A binder for this site on ComFB, a late competence development protein from Microcoleaceae, has to cover greasy side chains that sit right beside charged ones. The surface is mostly helical, with leucine, isoleucine, valine and proline interspersed with arginine and histidine, so burying one group can easily strip water from a polar neighbour.

Target sequence: MFLTQKHLVIQEIDKVLADYPEHPYQAAFSIEELRQKLVTHVLKHIPAECMVTEIEQKQLKKPNSLFLTKEQRLRIDVLIRGSILHLLRENADWIGHRIHQANN

Starting minibinder, 91 residues: MKTAKELQEEFKKLVYEKGVSAKEALIEVLEKAGLKEAAEEAEEYMKQDFKEFEKLLRNFGYEASESRIRAEFEQQMIHYAEALFALYSQN

In silico complex, binder last:
């Protein structure tokens, strides 16, 4: 199985979100635009030491593509949970408008 | 210097035995441990306002009482705190 760095982050985001209640968390991030904001925010803020380049990935001599160490996963998990709180706060009104548009 | 497990137990005591909010408990525990940068980062991410959270739930059609919604608000702060302690328990 081969995974890009973005795909690893998306998998971690989905895993973290699964621990949250449906409302407001999973419901809000089922809105595609907000989900993409979360993915973008996490990718933008990942510490450089937690990301492995394609060159470094190949030099690790592992048959499976990029994967995260336990410490890297925990650091990204903290970032994801913080990003969820941040985005819900920053986008509360926007989310409300989207929900009302969908219900109309 | 306190271990991550000691920090986690202090946090749990503040929240579950003394009724301190998860945000305040986390900040207190981190600051007492000398982890001021972690406390500042946690405070920044935990700025969410309860009224904004309640409005968001109401927009999704959530019809629970204010006390139930406040419990859920508190739970998200606890989850963030637990993630931080898991990270520090590895270091």

The structures, and whether a mutation strengthened, weakened or preserved binding, were computed rather than measured. Each mutant was compared with its parent, the best design up to that point. Residues belong to the binder unless marked as the target's.

## L56F and Q76H

Following L56F and Q76H, predicted affinity fell below the parent's. L56 in helix 4 had rested against target P24, L88 and I95, while Q76 in helix 5 had hydrogen-bonded to target Y25. The mutant could not be placed reliably, and neither mutation could be blamed alone.

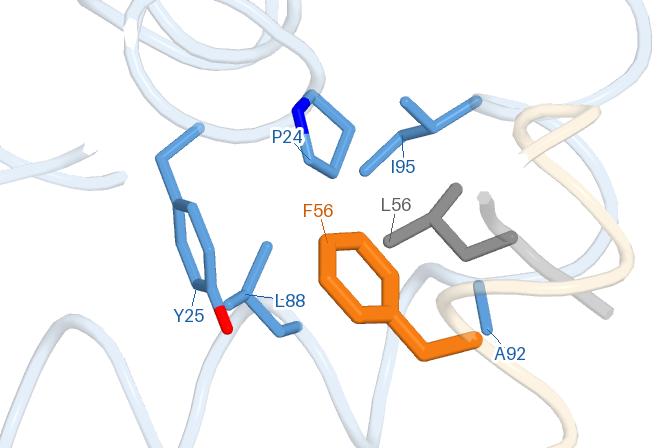
L56F near target P24, L88 and I95, with the old side chain gray, the new one orange and target residues blue. These views use one predicted model apiece and draw its polar contacts as dashes; the text goes by what most predictions agree on, which may be fewer bonds.

## Y80R

Once Y80R was introduced, the binder was predicted to bind far more loosely. Y80 in helix 5 had lain across target V78, R81, G82 and L85. No dependable pose emerged, but replacing that ring with a positive charge beside target R81 plausibly cost packing and added repulsion.

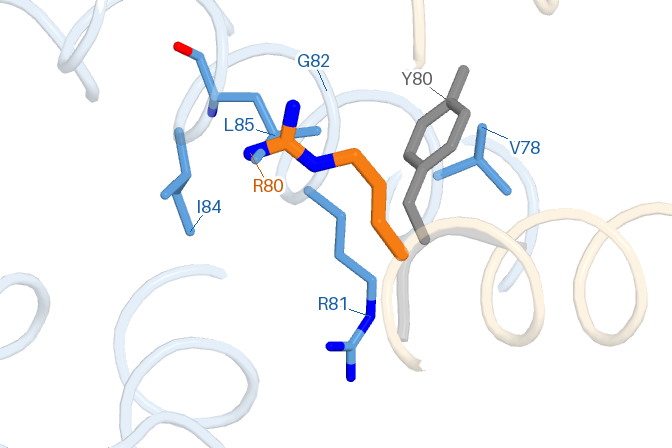
Y80R overlaid on the parent's pose, beside target V78, R81, G82 and L85.

## Y80F

With Y80F included, the binder was expected to track the parent closely. Phenylalanine covered the same target residues as tyrosine, suggesting that the ring mattered and the hydroxyl added little. The parent kept Y80.

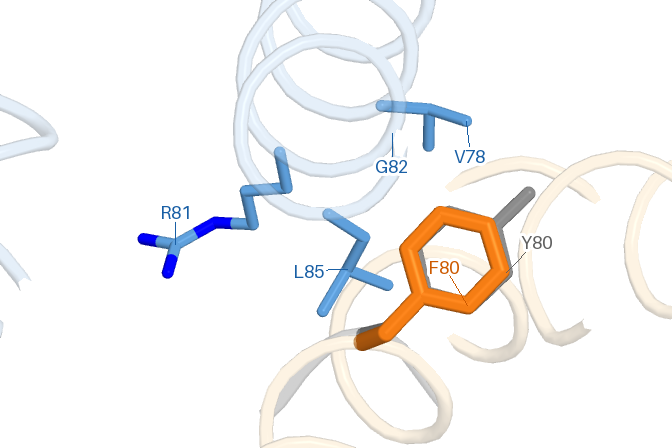
Y80F with target V78, R81, G82 and L85.

## E44R

The model suggested that E44R left affinity about where it was. Either side chain at this helix 3 position only grazed target R89, which may explain why reversing the charge mattered so little. Elsewhere, Y45 gained a hydrogen bond to target H41 and Q76 lost its bond to target Y25. The mutation was not kept.

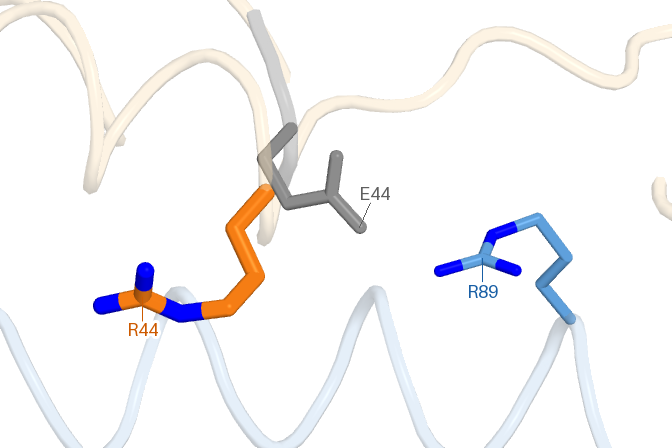
E44R beside target R89.

## E44D and L87I

The binder was modified through E44D and L87I, and its computed affinity fell. E44 had been peripheral, whereas L87 in helix 5 had nestled against target L74, R75 and V78. A beta-branched isoleucine might have fitted less well there, but with paired mutations and no trustworthy pose, that remained a guess.

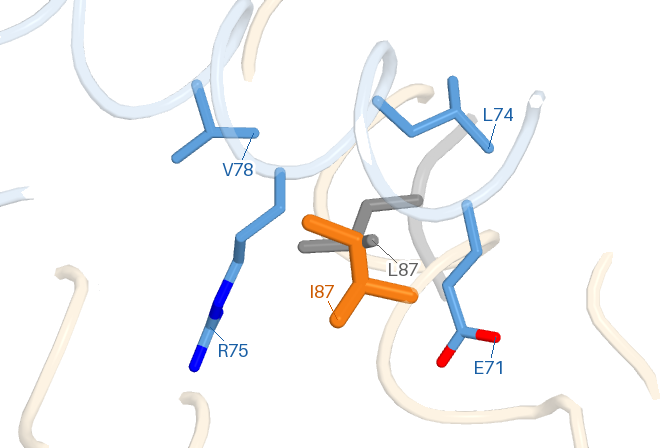
L87I with target E71, L74, R75 and V78.

## Q76E

Predicted affinity dropped sharply following Q76E. Glutamine had touched target Y25 and L85, and the mutant had no convincing placement. Glutamate is nearly the same shape, so the likely cost was putting a negative charge against these largely nonpolar neighbours.

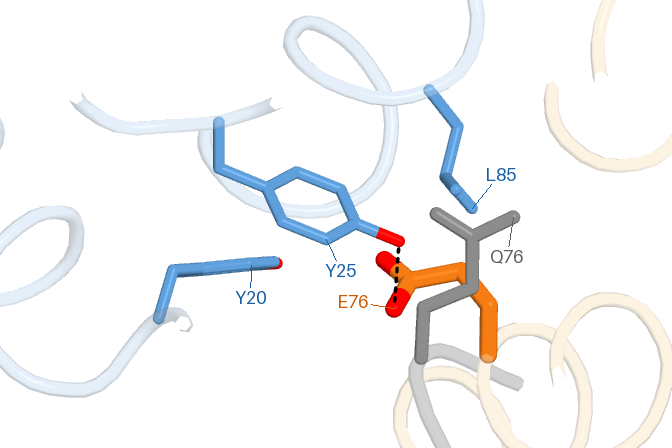
Q76E near target Y20, Y25 and L85.

## F60A and A83Q

Once it carried F60A and A83Q, the binder was predicted to bind much as before. F60 in helix 4 had contacted target P24, A27, A28, I95 and I99, of which alanine reached only I99. Meanwhile, Q83 in helix 5 leaned on target L74 and hydrogen-bonded to target R81, which A83 had merely brushed. A gain may have offset a loss, and neither mutation was retained.

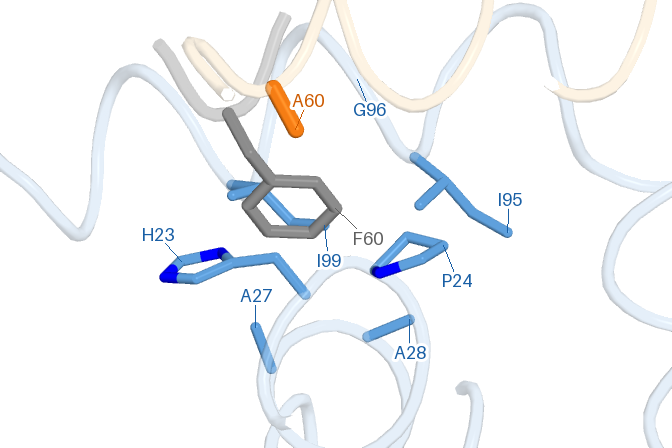
F60A among target P24, A27, A28, I95 and I99.

## N59D

With N59D in place, the binder was expected to outbind the parent. Aspartate in helix 4 preserved the contact with target G96 and the hydrogen bond to target H100, and also packed against that histidine. A carboxylate may have been the better partner for it, although K55 lost its salt bridge to target D93. This mutant became the parent.

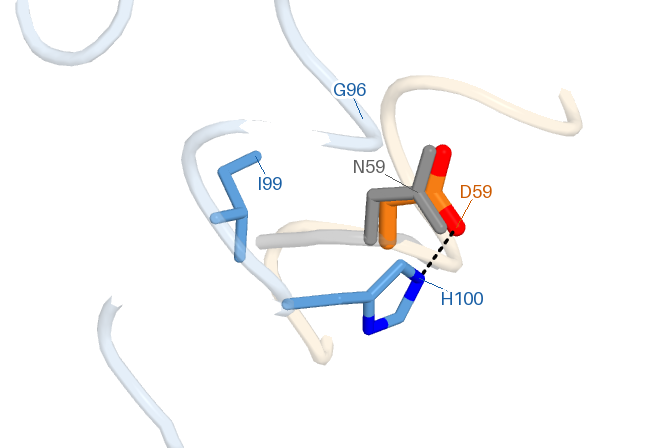
N59D beside target G96, I99 and H100.

## Y45G

The model put affinity lower after Y45G. Y45 in helix 3 had covered target H41, L79, G82 and H86, while glycine scarcely reached target L85. Salt bridges gained elsewhere apparently did not make up for the missing ring, and glycine may also have loosened the helix.

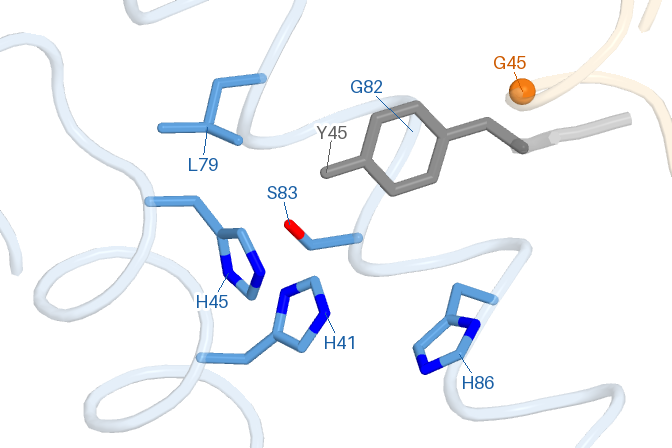
Y45G with target H41, L79, G82 and H86.

## L56F and L57I

L56F and L57I altered helix 4 together, and predicted affinity declined. F56 kept leucine's partners, target P24, L88 and I95, but I57 held only target P24 and lost target H23. F53 also slipped off target P24, and D59 lost its hydrogen bond to target H100. The new shapes may have shifted the helix, though their effects could not be separated.

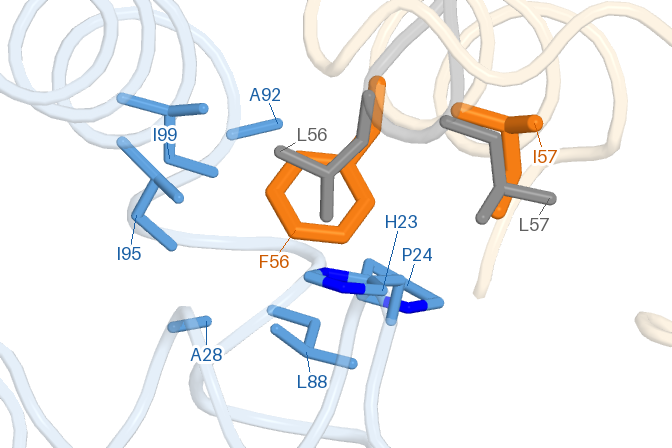
L56F and L57I near target H23, P24, L88 and I95.

## Y45F

Relative to the parent, computed affinity decreased following Y45F. The ring still met target G82 and H86 but no longer reached target H41 or L79. The hydroxyl therefore seemed useful here, perhaps as a polar partner for target H41.

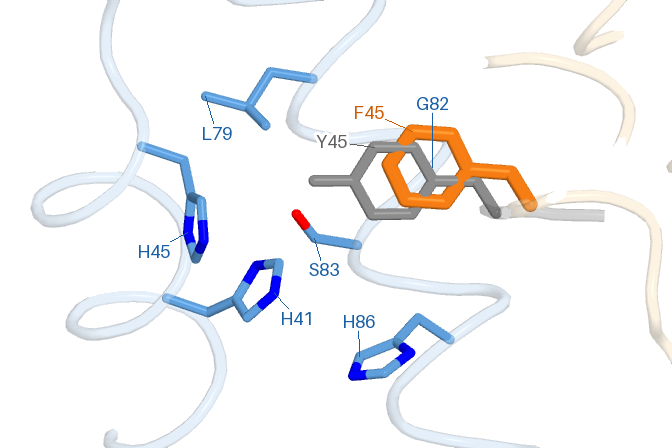
Y45F among target H41, L79, G82 and H86.

## Y80E and L87M

Once Y80E and L87M were made, modelled binding was far weaker. Both original side chains had helped cover target V78, and the mutant gave no reliable pose. Losing the aromatic ring was a likely cause, as with Y80R, but methionine's share was unknown.

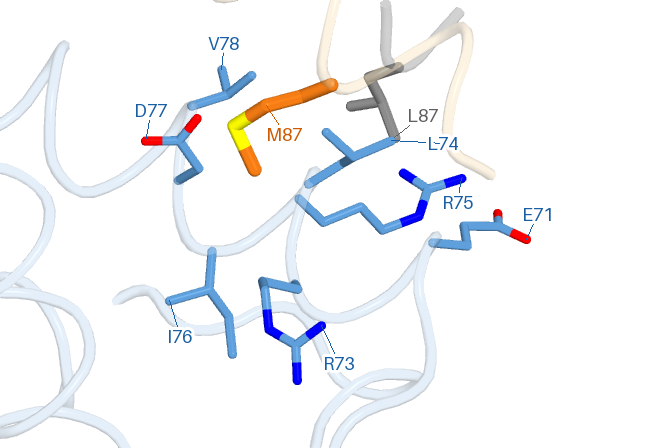
L87M overlaid on the parent's pose, near target L74, R75 and V78.

## F60Y

With F60Y included, the binder was expected to fall far short of the parent. Tyrosine hydrogen-bonded to target H23 but gave up target P24, A27, A28 and I95, while L56, L57 and D59 also lost contacts. The hydroxyl probably could not be accommodated in this nonpolar patch and displaced the ring.

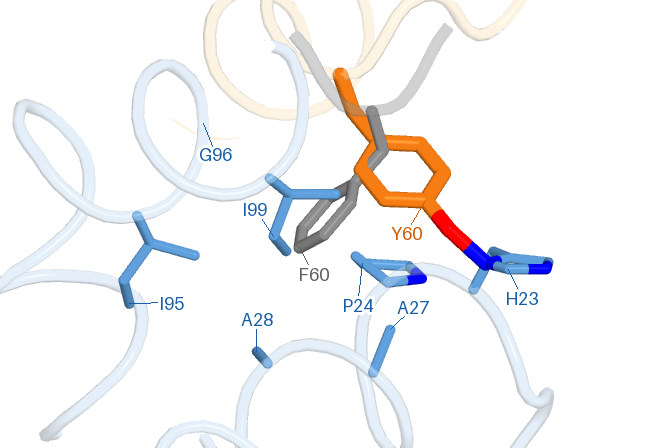
F60Y with target H23, P24, A27, A28, I95 and I99.

## L84M

The model suggested that L84M left affinity higher than before. Both side chains in helix 5 touched only target V78, so the contacts did not clearly explain the gain. Flexible methionine may have settled better against the valine, and E41 also acquired a salt bridge to target R75. L84M joined N59D in the parent.

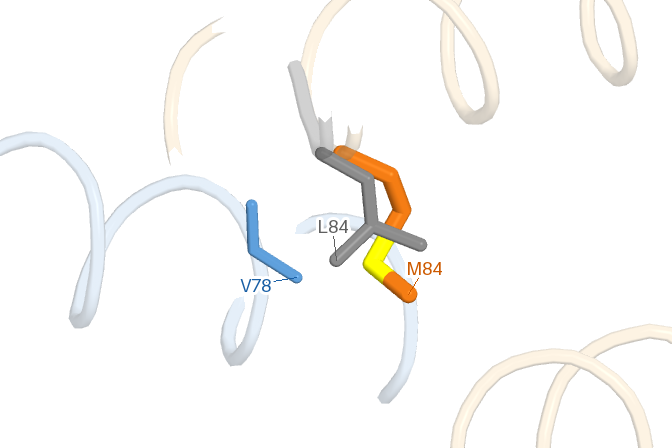
L84M beside target V78.

## D59F and Q76L

The binder received D59F and Q76L, and its predicted affinity fell steeply. F59 stayed against target G96 but could not hydrogen-bond to target H100. L76 kept target Y20 and Y25 and added target L85. The extra hydrophobic contact apparently did not compensate for removing polar groups, though either mutation could have been responsible.

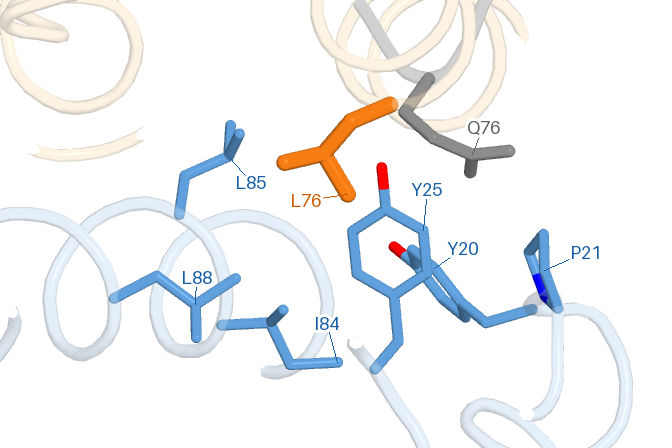
Q76L near target Y20, Y25 and L85.

## V20L and Q48L

Following the loop mutations V20L and Q48L, predicted affinity increased greatly. Q48 had only skimmed target L85, L88 and R89, whereas L48 packed against target L88 and R89, plausibly using the nonpolar part of the arginine side chain. Position 20 made no lasting target contact in either form. That pointed to Q48L, but an effect of V20L on the fold could not be excluded. Both were carried forward.

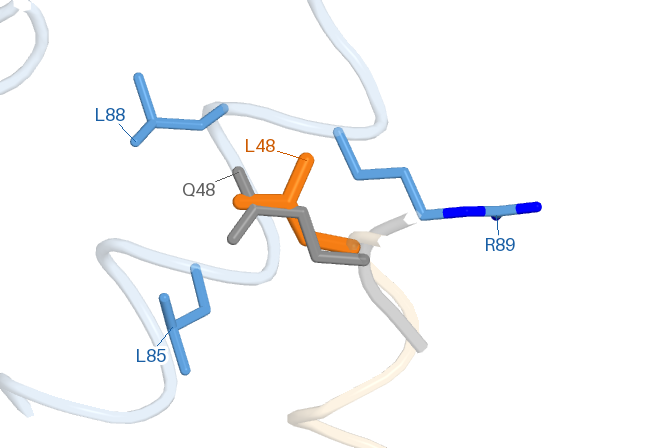
Q48L with target L85, L88 and R89.

## A83K

Once A83K was introduced, the binder was predicted to bind about as before. Alanine had hardly reached the target, while lysine lay against target R81, bringing like charges together. That packing and a new hydrogen bond from H79 to target R81 may have balanced the repulsion and the loss of Y80's contact with target V78. The parent kept A83.

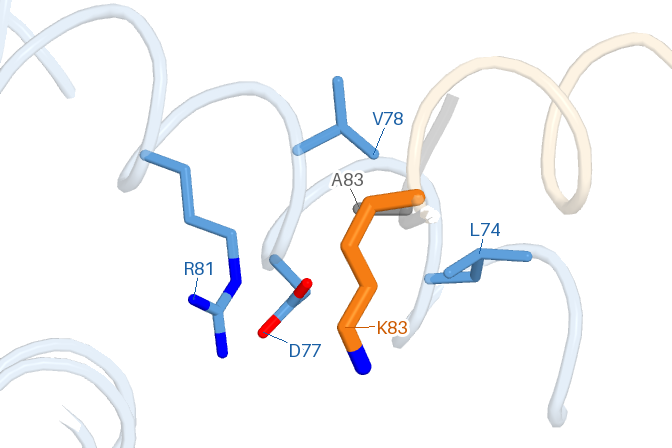
A83K near target D77, V78 and R81.

## D59N and Y80F

With D59N and Y80F included, the binder was expected to stay level with the parent. N59 still touched target G96 but lost the hydrogen bond to target H100, while F80 kept tyrosine's contacts and added target L85. Either the effects cancelled or aspartate mattered less in this background. Neither mutation was adopted.

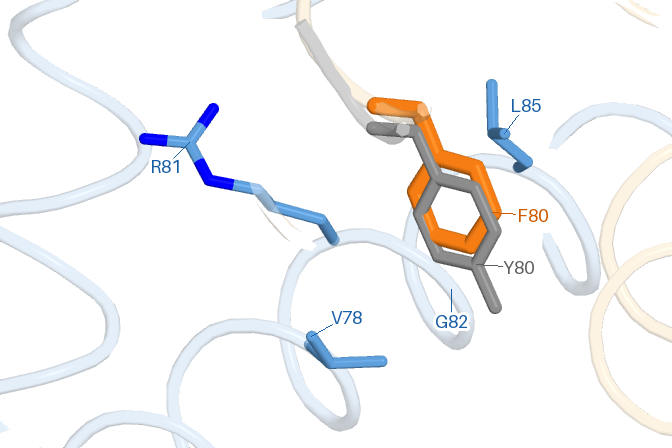
Y80F beside target V78, R81, G82 and L85.

## What the target wanted

The best design carried V20L, Q48L, N59D and L84M. Its interface was modelled with confidence, and it was predicted to bind far better than the starting design.

Final sequence: MKTAKELQEEFKKLVYEKGLSAKEALIEVLEKAGLKEAAEEAEEYMKLDFKEFEKLLRDFGYEASESRIRAEFEQQMIHYAEAMFALYSQN

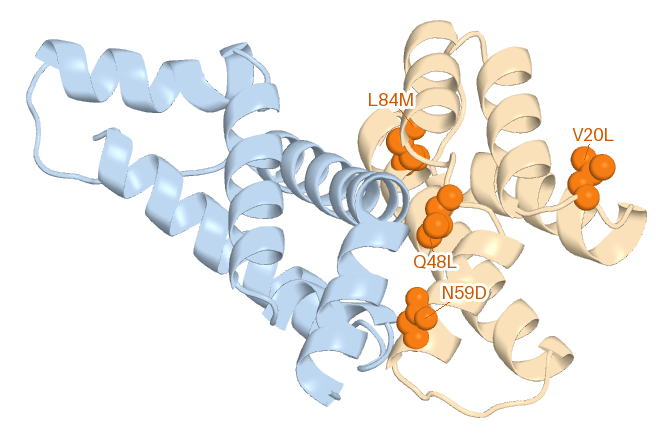
The final complex, with the target pale blue, the binder pale orange and the side chains changed by V20L, Q48L, N59D and L84M as orange spheres.

The predictions favored closely fitted nonpolar side chains on two patches. In helix 4, F53, L56, L57 and F60 covered the region around target P24 and I95. In helix 5, an aromatic ring at 80 (tyrosine or phenylalanine), methionine at 84 and leucine at 87 surrounded target V78. Leucine at 48, tested only together with L20, extended the packing to target L88 and R89.

The favored polar groups were tyrosine at 45 near target H41, neutral glutamine at 76 against target Y25 and, less decisively, aspartate at 59 beside target H100. Positions 44 and 83 tolerated change without a predicted gain. The predictions argued against a charge at 76 or 80, a hydroxyl on the ring at 60, trimming Y45, and reshaping L56 and L57 together.